# Mutating a nanobody against a prevent-host-death family protein

A tryptophan with a phenylalanine beside it marks the binding site on this prevent-host-death family protein from Micrococcales. The rest of the site is largely helical and mixes nonpolar with acidic side chains. All structures and binding outcomes here are computed, not measured.

Target sequence: MLPAPASPRRDRAQSVQSSELSRNPSRVFAAAERSPVDVTRRDGEDLVLMSKREADARDALLGIAVELIAVATDDRGTLAERMADRFPWMLALGAADRETCARELLDSARASSATRQPHLAVATLTAWRETASALAAGLEGGIVDWFDEPTAVGRP

Starting nanobody: QVKLEESGGGLVQAGGSLRLSCAASGRTDSLYMMGWFRQTPGKERELVAAIRWDGDKTHYADSVKGRFTISRDNAKSTVYLQMNSLKPEDTAVYYCAARSKEVRYFYWGPGTQVTVSS

Predicted structure:
């Protein structure tokens, strides 16, 4: 039997018996909405109850990891170029932003894997994808440079 | 880092007005722009209006030009969107966005619903 992954424990992970789910479902559902709940059974394998949002975040992290493996096994071009092949929305970013995005996606995926907190990587991916979408929306108005950091006016 | 929070959304009759506010908190000293995007279900977010700290530059989508005004309160890192002469097609979730020199992706607020009834 594989050990269950350890979610961040005390205030976010709980264990209930299946009888508590039958007796008090609203309480168990509320707990599951905050963090995954282990459900123990007398005559079966332990189960996990989690929100759809948590399950989707874990699937998204797995998808990111698969793409990063593809990036790691390809040595052509720069990291940012290889990342953009896998995350094409990065092409809406300027060159410096693509470099930063690639590094942050890699770092956040590593952090999510180490802590088993998929929200770290998913938040980073979402933030960059939404940024790329916003920049693309600005291209129709010809204002892409307008969103960029202003050129520094020299300080004496 | 930076947290954005919108307020002022709601239900309004066509031809009416609303004023949206977006307050930025946290490490706001490196912000150089804030703006508003909107989204209807099934569509991509679209730019509505934006304002930059340098030179007080503003930009408006063609669909809102002359009806909407973006402004900011320098003392509070707060941006406002005055929406006049509202039309049913202005119905959307309005998102505040900001960009800083330190973190190159956009910060986003949770959004506020604006509904314009005919």
């Amino acid at each position: 039997m594989l050990p269950a992954p350890a979610s961040p424990r005390r205030d976010r992970a709980q264990s209930v018996q299946s009888s508590e789910l039958s007796r008090n479902p609203s309480r168990v559902f509320a707990a599951a909405e905050r963090s995954p709940v282990d459900v123990t059974r007398r005559d079966g394998e332990d189960l996990v109850l989690m929100s759809k949002r948590e399950a989707d975040a874990r699937d998204a992290l797995l998808g990111i990891a698969v793409e990063l493996i593809a990036v790691a096994t390809d040595d052509r071009g720069t990291l940012a170029e290889r990342m953009a092949d896998r995350f094409p929305w990065m092409l809406a970013l300027g060159a410096a932003d693509r470099e930063t995005c690639a590094r942050e996606l890699l770092d956040s995926a590593r952090a999510s894997s180490a802590t088993r907190q998929p929200h770290l990587a998913v938040a980073t991916l979402t933030a960059w994808r939404e940024t790329a979408s916003a920049l693309a929306a600005g291209l129709e108005g010809g204002i892409v440079d307008w969103f960029d950091e202003p050129t520094a006016v020299g300080r004496p | 880092q930076v947290k954005l929070e919108e307020s002022g959304g709601g239900l309004v009759q066509a031809g009416g007005s609303l004023r949206l506010s977006c307050a930025a908190s946290g490490r706001t000293d490196s912000l150089y722009m804030m703006g508003w995007f909107r989204q209807t279900p099934g569509k991509e977010r679209e730019l509505v209006a934006a304002i930059r700290w340098d030179g007080d530059k503003t930009h408006y989508a063609d669909s809102v030009k002359g009806r909407f005004t973006i402004s900011r309160d320098n003392a509070k890192s707060t941006v406002y969107l005055q929406m006049n002469s509202l039309k049913p097609e202005d119905t959307a979730v309005y998102y505040c966005a900001a960009r800083s020199k330190e973190v190159r992706y956009f910060y986003w607020g949770p959004g506020t619903q604006v509904t314009v009834s005919s």

Residues are numbered sequentially along each chain, not by an antibody scheme. Every mutation is in the binder, and each variant is compared with the parent sequence, the best design up to that point.

1. Binder Y32 in CDR1 hydrogen-bonds to the target backbone at F147 and E149, R52 in CDR2 does so at W146, and Y105 in CDR3 rests against target A127 and W128. Do Y32→R, R52→G and Y105→R make a better predicted binder? No, a worse one. The variant cannot be placed reliably, though losing two aromatic contacts and the arginine's hydrogen bond is a plausible cause.

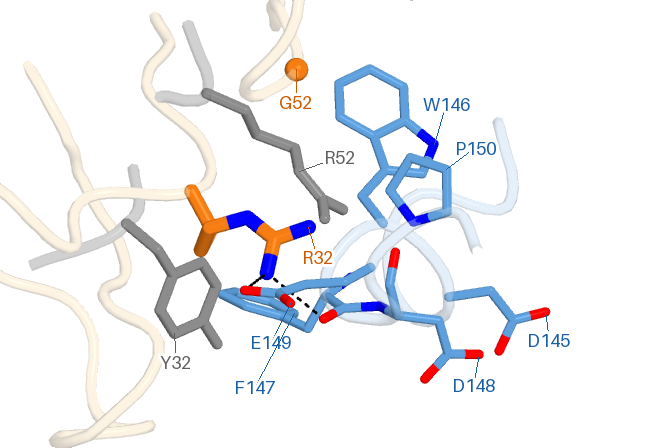
Y32→R and R52→G, with old side chains in gray, new ones in orange and target residues D145 to P150 in blue. In every panel, a dashed line is a polar contact in that particular model; only those that persist from model to model count as bonds in the text.

2. Binder I51 grazes target W146, while F106, next to Y105, nestles among target T131, A134, L135 and F147. Is the variant with I51→R, Y105→D and F106→R predicted to bind worse than the parent sequence? Yes, far worse. No dependable structure emerges, but charged groups probably suit this largely nonpolar surface poorly.

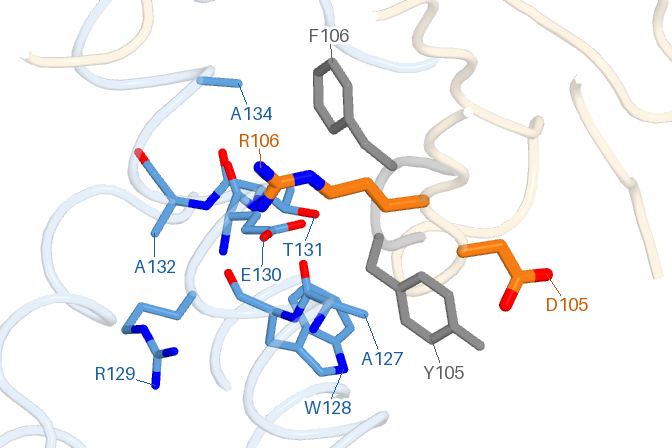
F106→R and Y105→D, laid onto the earlier design's pose, near target A127, W128, T131 and A134.

3. Binder R52 touches target W146 and P150, W53 has no lasting contact, and Y105 covers target A127 and W128. What happens to predicted binding with R52→Q, W53→M and Y105→L? It goes up, and all three mutations are carried forward. Q52 still meets target W146, without the hydrogen bond, and L105 keeps both of the tyrosine's partners. Binder R99 gains contact with target L135, and H59 with target G141. Leucine may fit its nonpolar patch better, but no single mutation can be credited.

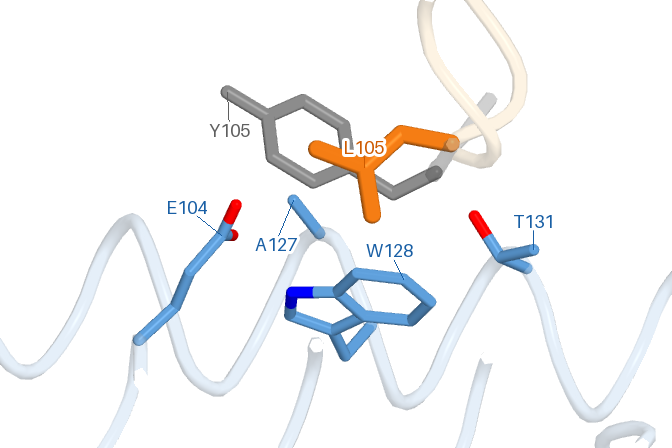
Y105→L beside target E104, A127, W128 and T131.

4. Binder Y32 now hydrogen-bonds to the target backbone at F147 and D148, R99 forms salt bridges with target D97 and D148, and L105 lies against target A127 and W128. Will the modelled target be bound less tightly after Y32→W, R99→M and L105→P? Yes, much less tightly. The new contacts are uncertain. Methionine cannot form salt bridges, and proline may distort CDR3.

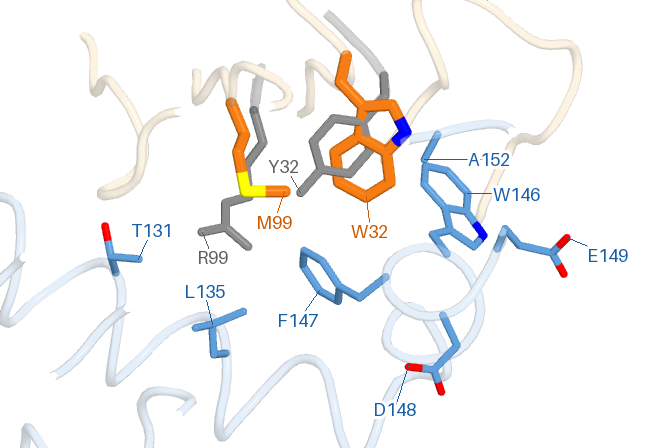
Y32→W and R99→M near target L135, W146, F147 and D148.

5. Binder D54 hydrogen-bonds to target T151, which G55 only brushes, and F106 sits against the target helix bearing T131 and L135. Do D54→S, G55→K and F106→Y improve predicted binding? No, they make it far worse. The complex has no trustworthy arrangement. Tyrosine's hydroxyl may be costly to bury, although the CDR2 mutations could equally be responsible.

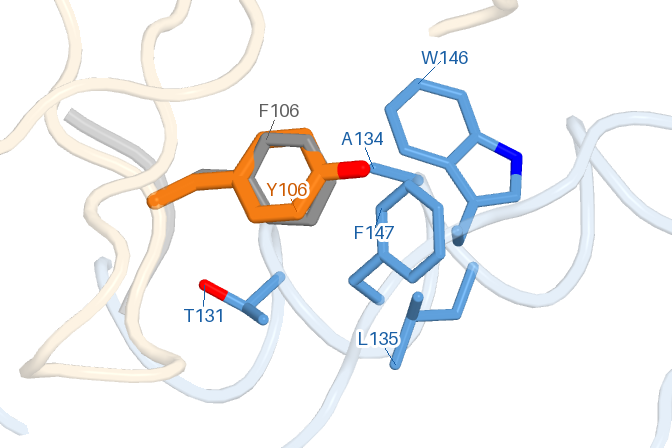
F106→Y among target T131, A134, L135 and F147.

6. Binder D54 holds target T151, T58 skims target W146, and R104 pairs with target D97 and D148 while leaning on W128. Is the variant with D54→Y, T58→R and R104→S expected to bind worse than the parent sequence? Yes, much worse. Neither Y54 nor R58 finds a steady partner. S104 hydrogen-bonds to target D97 and still touches W128, but the arginine's salt bridges are gone, as is the one from binder R99 to target D148. Poorer charge pairing probably contributes.

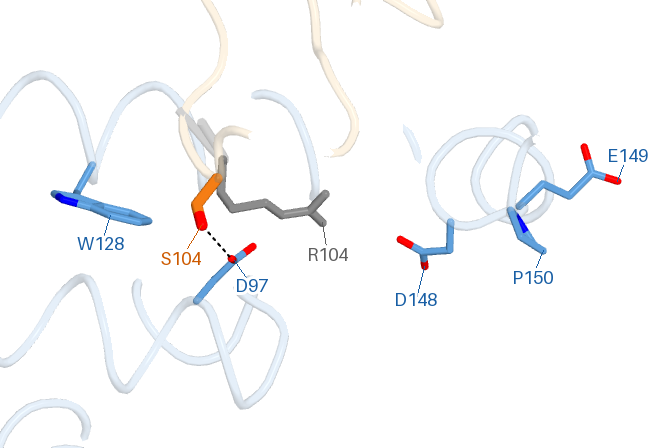
R104→S near target D97, W128 and D148.

7. Binder Q52 contacts target W146, T58 only just reaches it, and F106 adds a backbone hydrogen bond with target T131 to its ring contacts. What happens to computed binding with Q52→T, T58→S and F106→P? It drops sharply. No clear binding mode is found. Proline has neither an aromatic ring nor a backbone NH, so it could disrupt both roles of F106.

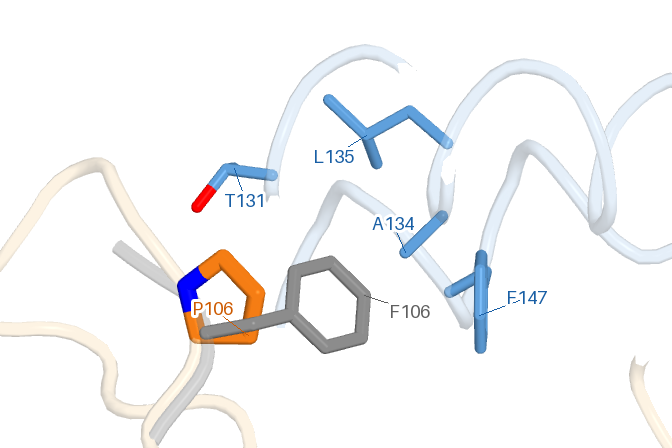
F106→P, laid onto the earlier design's pose, with target T131, A134, L135 and F147.

8. Binder Y32 lies along target D148 to P150, G55 is at the edge of target T151, and R104 bridges target D97 and D148. Is the target predicted to be held less tightly after Y32→H, G55→P and R104→N? Yes, far less tightly. The geometry is unresolved, but asparagine, like serine before it, removes a positive charge that probably suits these aspartates.

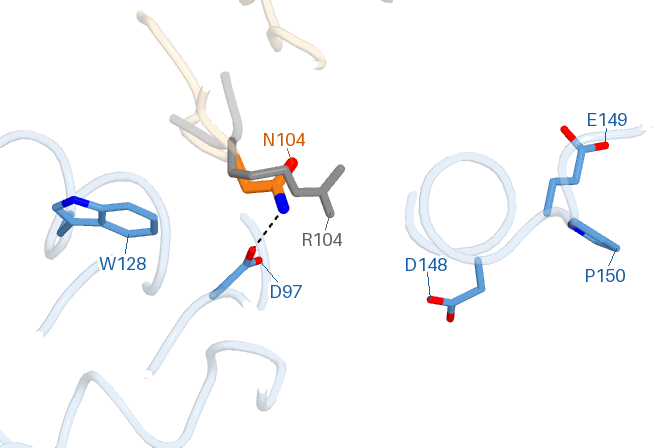
R104→N beside target D97, W128 and D148.

9. Binder D54 bonds to target T151, R99 pairs with target D97 and D148, and both R99 and F106 touch target L135. Do D54→Q, R99→W and F106→L give a better predicted binder? No, a far worse one. Without a reliable structure the cause is tentative: leucine may not fill the space left by the ring, or tryptophan may crowd its neighbors.

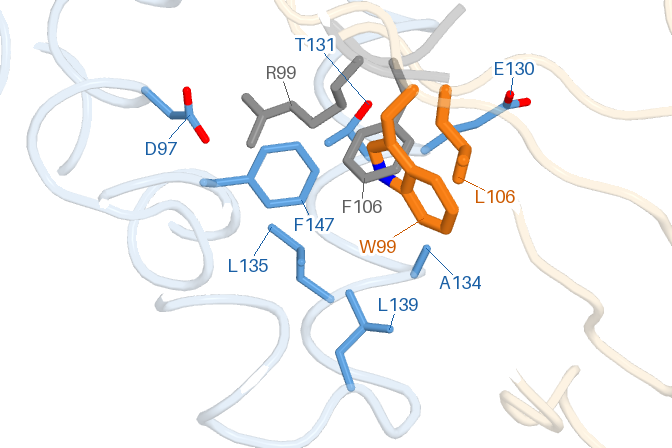
F106→L and R99→W near target D97, T131, L135 and F147.

10. Binder A50 sits against target W146, I51 grazes the same residue, and D54 bonds to target T151. Is the variant with A50→W, I51→R and D54→M computed to bind worse than the parent sequence? Yes, by a wide margin. W50 meets target I143 instead of W146, R51 remains marginal, and M54 loses hold of target T151. Binder R99 also loses its bridge to target D148. Tryptophan may be too bulky here, and methionine cannot replace the aspartate's hydrogen bonds.

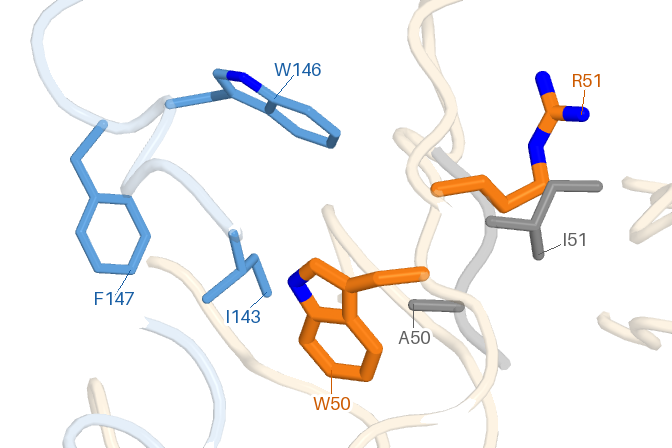
A50→W and I51→R with target I143, W146 and F147.

11. Binder I51 brushes target W146, R99 engages target D97 and D148, and L105 covers target A127 and W128. What happens to predicted binding with I51→T, R99→Q and L105→E? It falls steeply. The contacts cannot be read with confidence. Glutamate probably mismatches the nonpolar patch, and a more negative CDR3 may be repelled by the target's nearby acids.

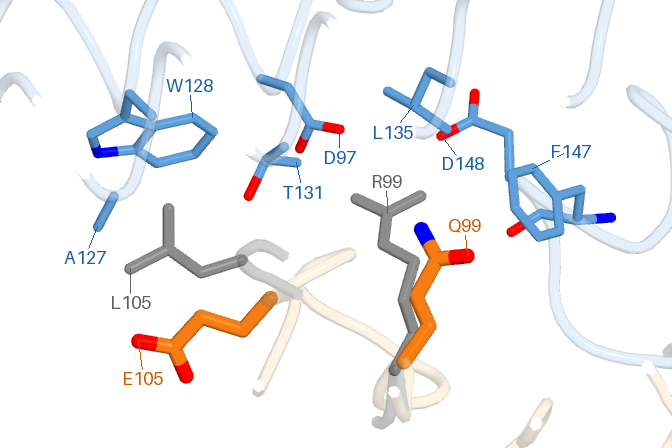
R99→Q and L105→E, laid onto the earlier design's pose, near target D97, A127, W128 and D148.

12. Binder Q52 touches target W146, M53 has no steady partner, and L105 rests on target A127 and W128. Will the modelled target be bound less tightly after Q52→K, M53→W and L105→R? Yes, much less tightly. No convincing complex results. Since W53 merely restores the starting residue, the added charges are likelier causes, and R105 also featured in the weaker first variant.

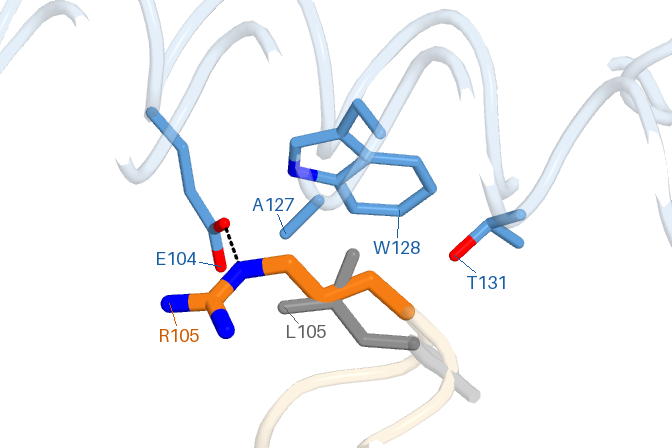
L105→R beside target E104, A127, W128 and T131.

13. Binder Y32 bonds to the target backbone at F147 and D148, while L105 and F106 line the target helix from A127 to L135. Do Y32→H, L105→T and F106→S strengthen predicted binding? No, they weaken it greatly. The variant's placement is uncertain, but small polar side chains would probably leave much of that helix face uncovered.

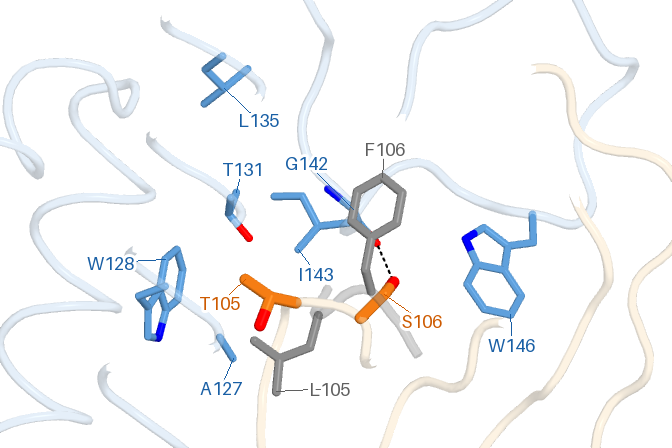
F106→S and L105→T near target A127, W128, T131 and L135.

14. Binder L31 makes no lasting contact, A50 touches target W146, and R99 bridges target D97 and D148 beside L135. Is the variant with L31→I, A50→I and R99→Y predicted to bind worse than the parent sequence? No, it is better, and all three mutations are kept. I31 still has no steady partner, I50 reaches both I143 and W146 on the target, and Y99 trades the salt bridges for contact with target F147. Added nonpolar contact may outweigh the lost charge pairs, though each mutation's share is unknown.

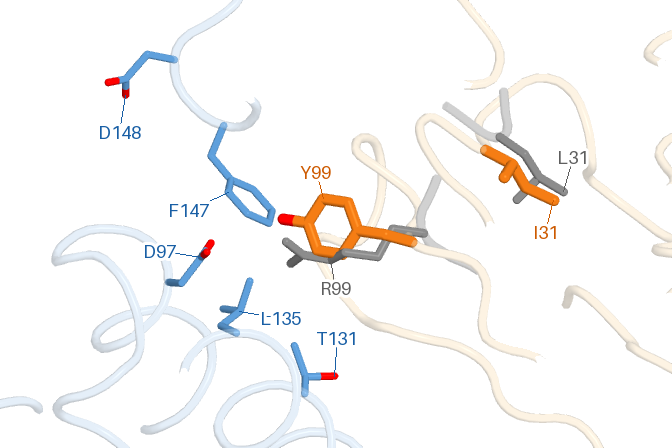
R99→Y and L31→I with target D97, L135, F147 and D148.

15. Binder Y32 now leans on target W146 and bonds to its backbone, Y99 rests against target F147, and V103 skims target W128. What happens to predicted binding with Y32→N, Y99→R and V103→T? It goes up, and these mutations are retained. N32 hydrogen-bonds to target D148, R99 regains its bridge to target D97, and T103 stays peripheral. The nanobody also shifts: its framework L47 forms a backbone-to-backbone hydrogen bond with target A137 and meets G138 and L139, while binder I50 leaves target I143 and W146. The gain may come from the polar contacts, the new seating or both.

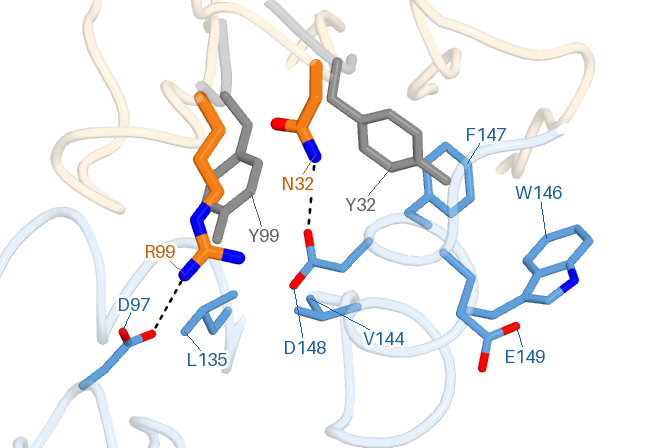
Y99→R and Y32→N near target D97, W146, F147 and D148.

This last variant is the best overall. It is predicted to bind far better than the starting nanobody, and its interface is modelled with moderate confidence. Its net mutations are L31→I, Y32→N, A50→I, R52→Q, W53→M, V103→T and Y105→L.

Final sequence: QVKLEESGGGLVQAGGSLRLSCAASGRTDSINMMGWFRQTPGKERELVAIIQMDGDKTHYADSVKGRFTISRDNAKSTVYLQMNSLKPEDTAVYYCAARSKETRLFYWGPGTQVTVSS

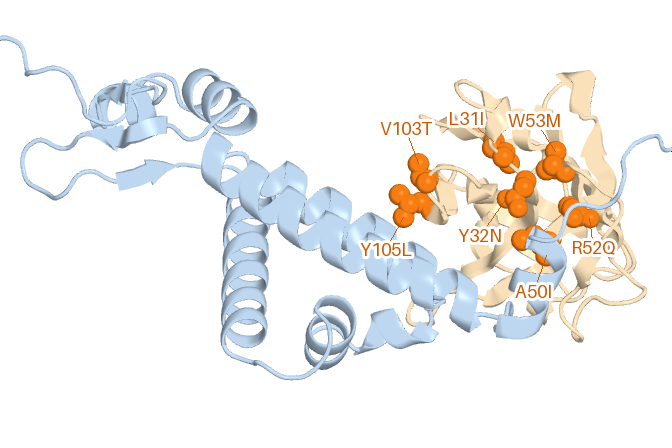
The final complex, with the target in pale blue, the binder in pale orange and side chains that differ from the start as orange spheres.

Against this target, the predictions favor a CDR3 that combines nonpolar packing with positive charge. Binder F106 covers target T131, A134, L135 and L139, and L105 covers target A127 and W128. Binder R104 pairs with target D97 and D148. Arginine at binder position 99 also suits target D97, although tyrosine there appears in an improved variant too.

Around target F147, the predictions favor a medium-sized nonpolar side chain at binder position 50 and neutral hydrogen-bonding amides at 32 and 52. In the final model, binder I50 touches target L139 and F147, N32 bonds to target D148, and Q52 bonds to target T151 and the backbone of F147 and E149. Binder M33, K57 and H59 also surround target F147, while framework F37, L47 and W108 line the target from A134 to L139.

The predictions disfavor replacing binder F106, even with tyrosine or leucine, removing the charge at 104, or putting a charged residue, threonine or proline at 105. Variants that replace binder D54 or carry tryptophan at 50 also fare poorly. Because mutations always come in groups, these are patterns across variants rather than isolated effects.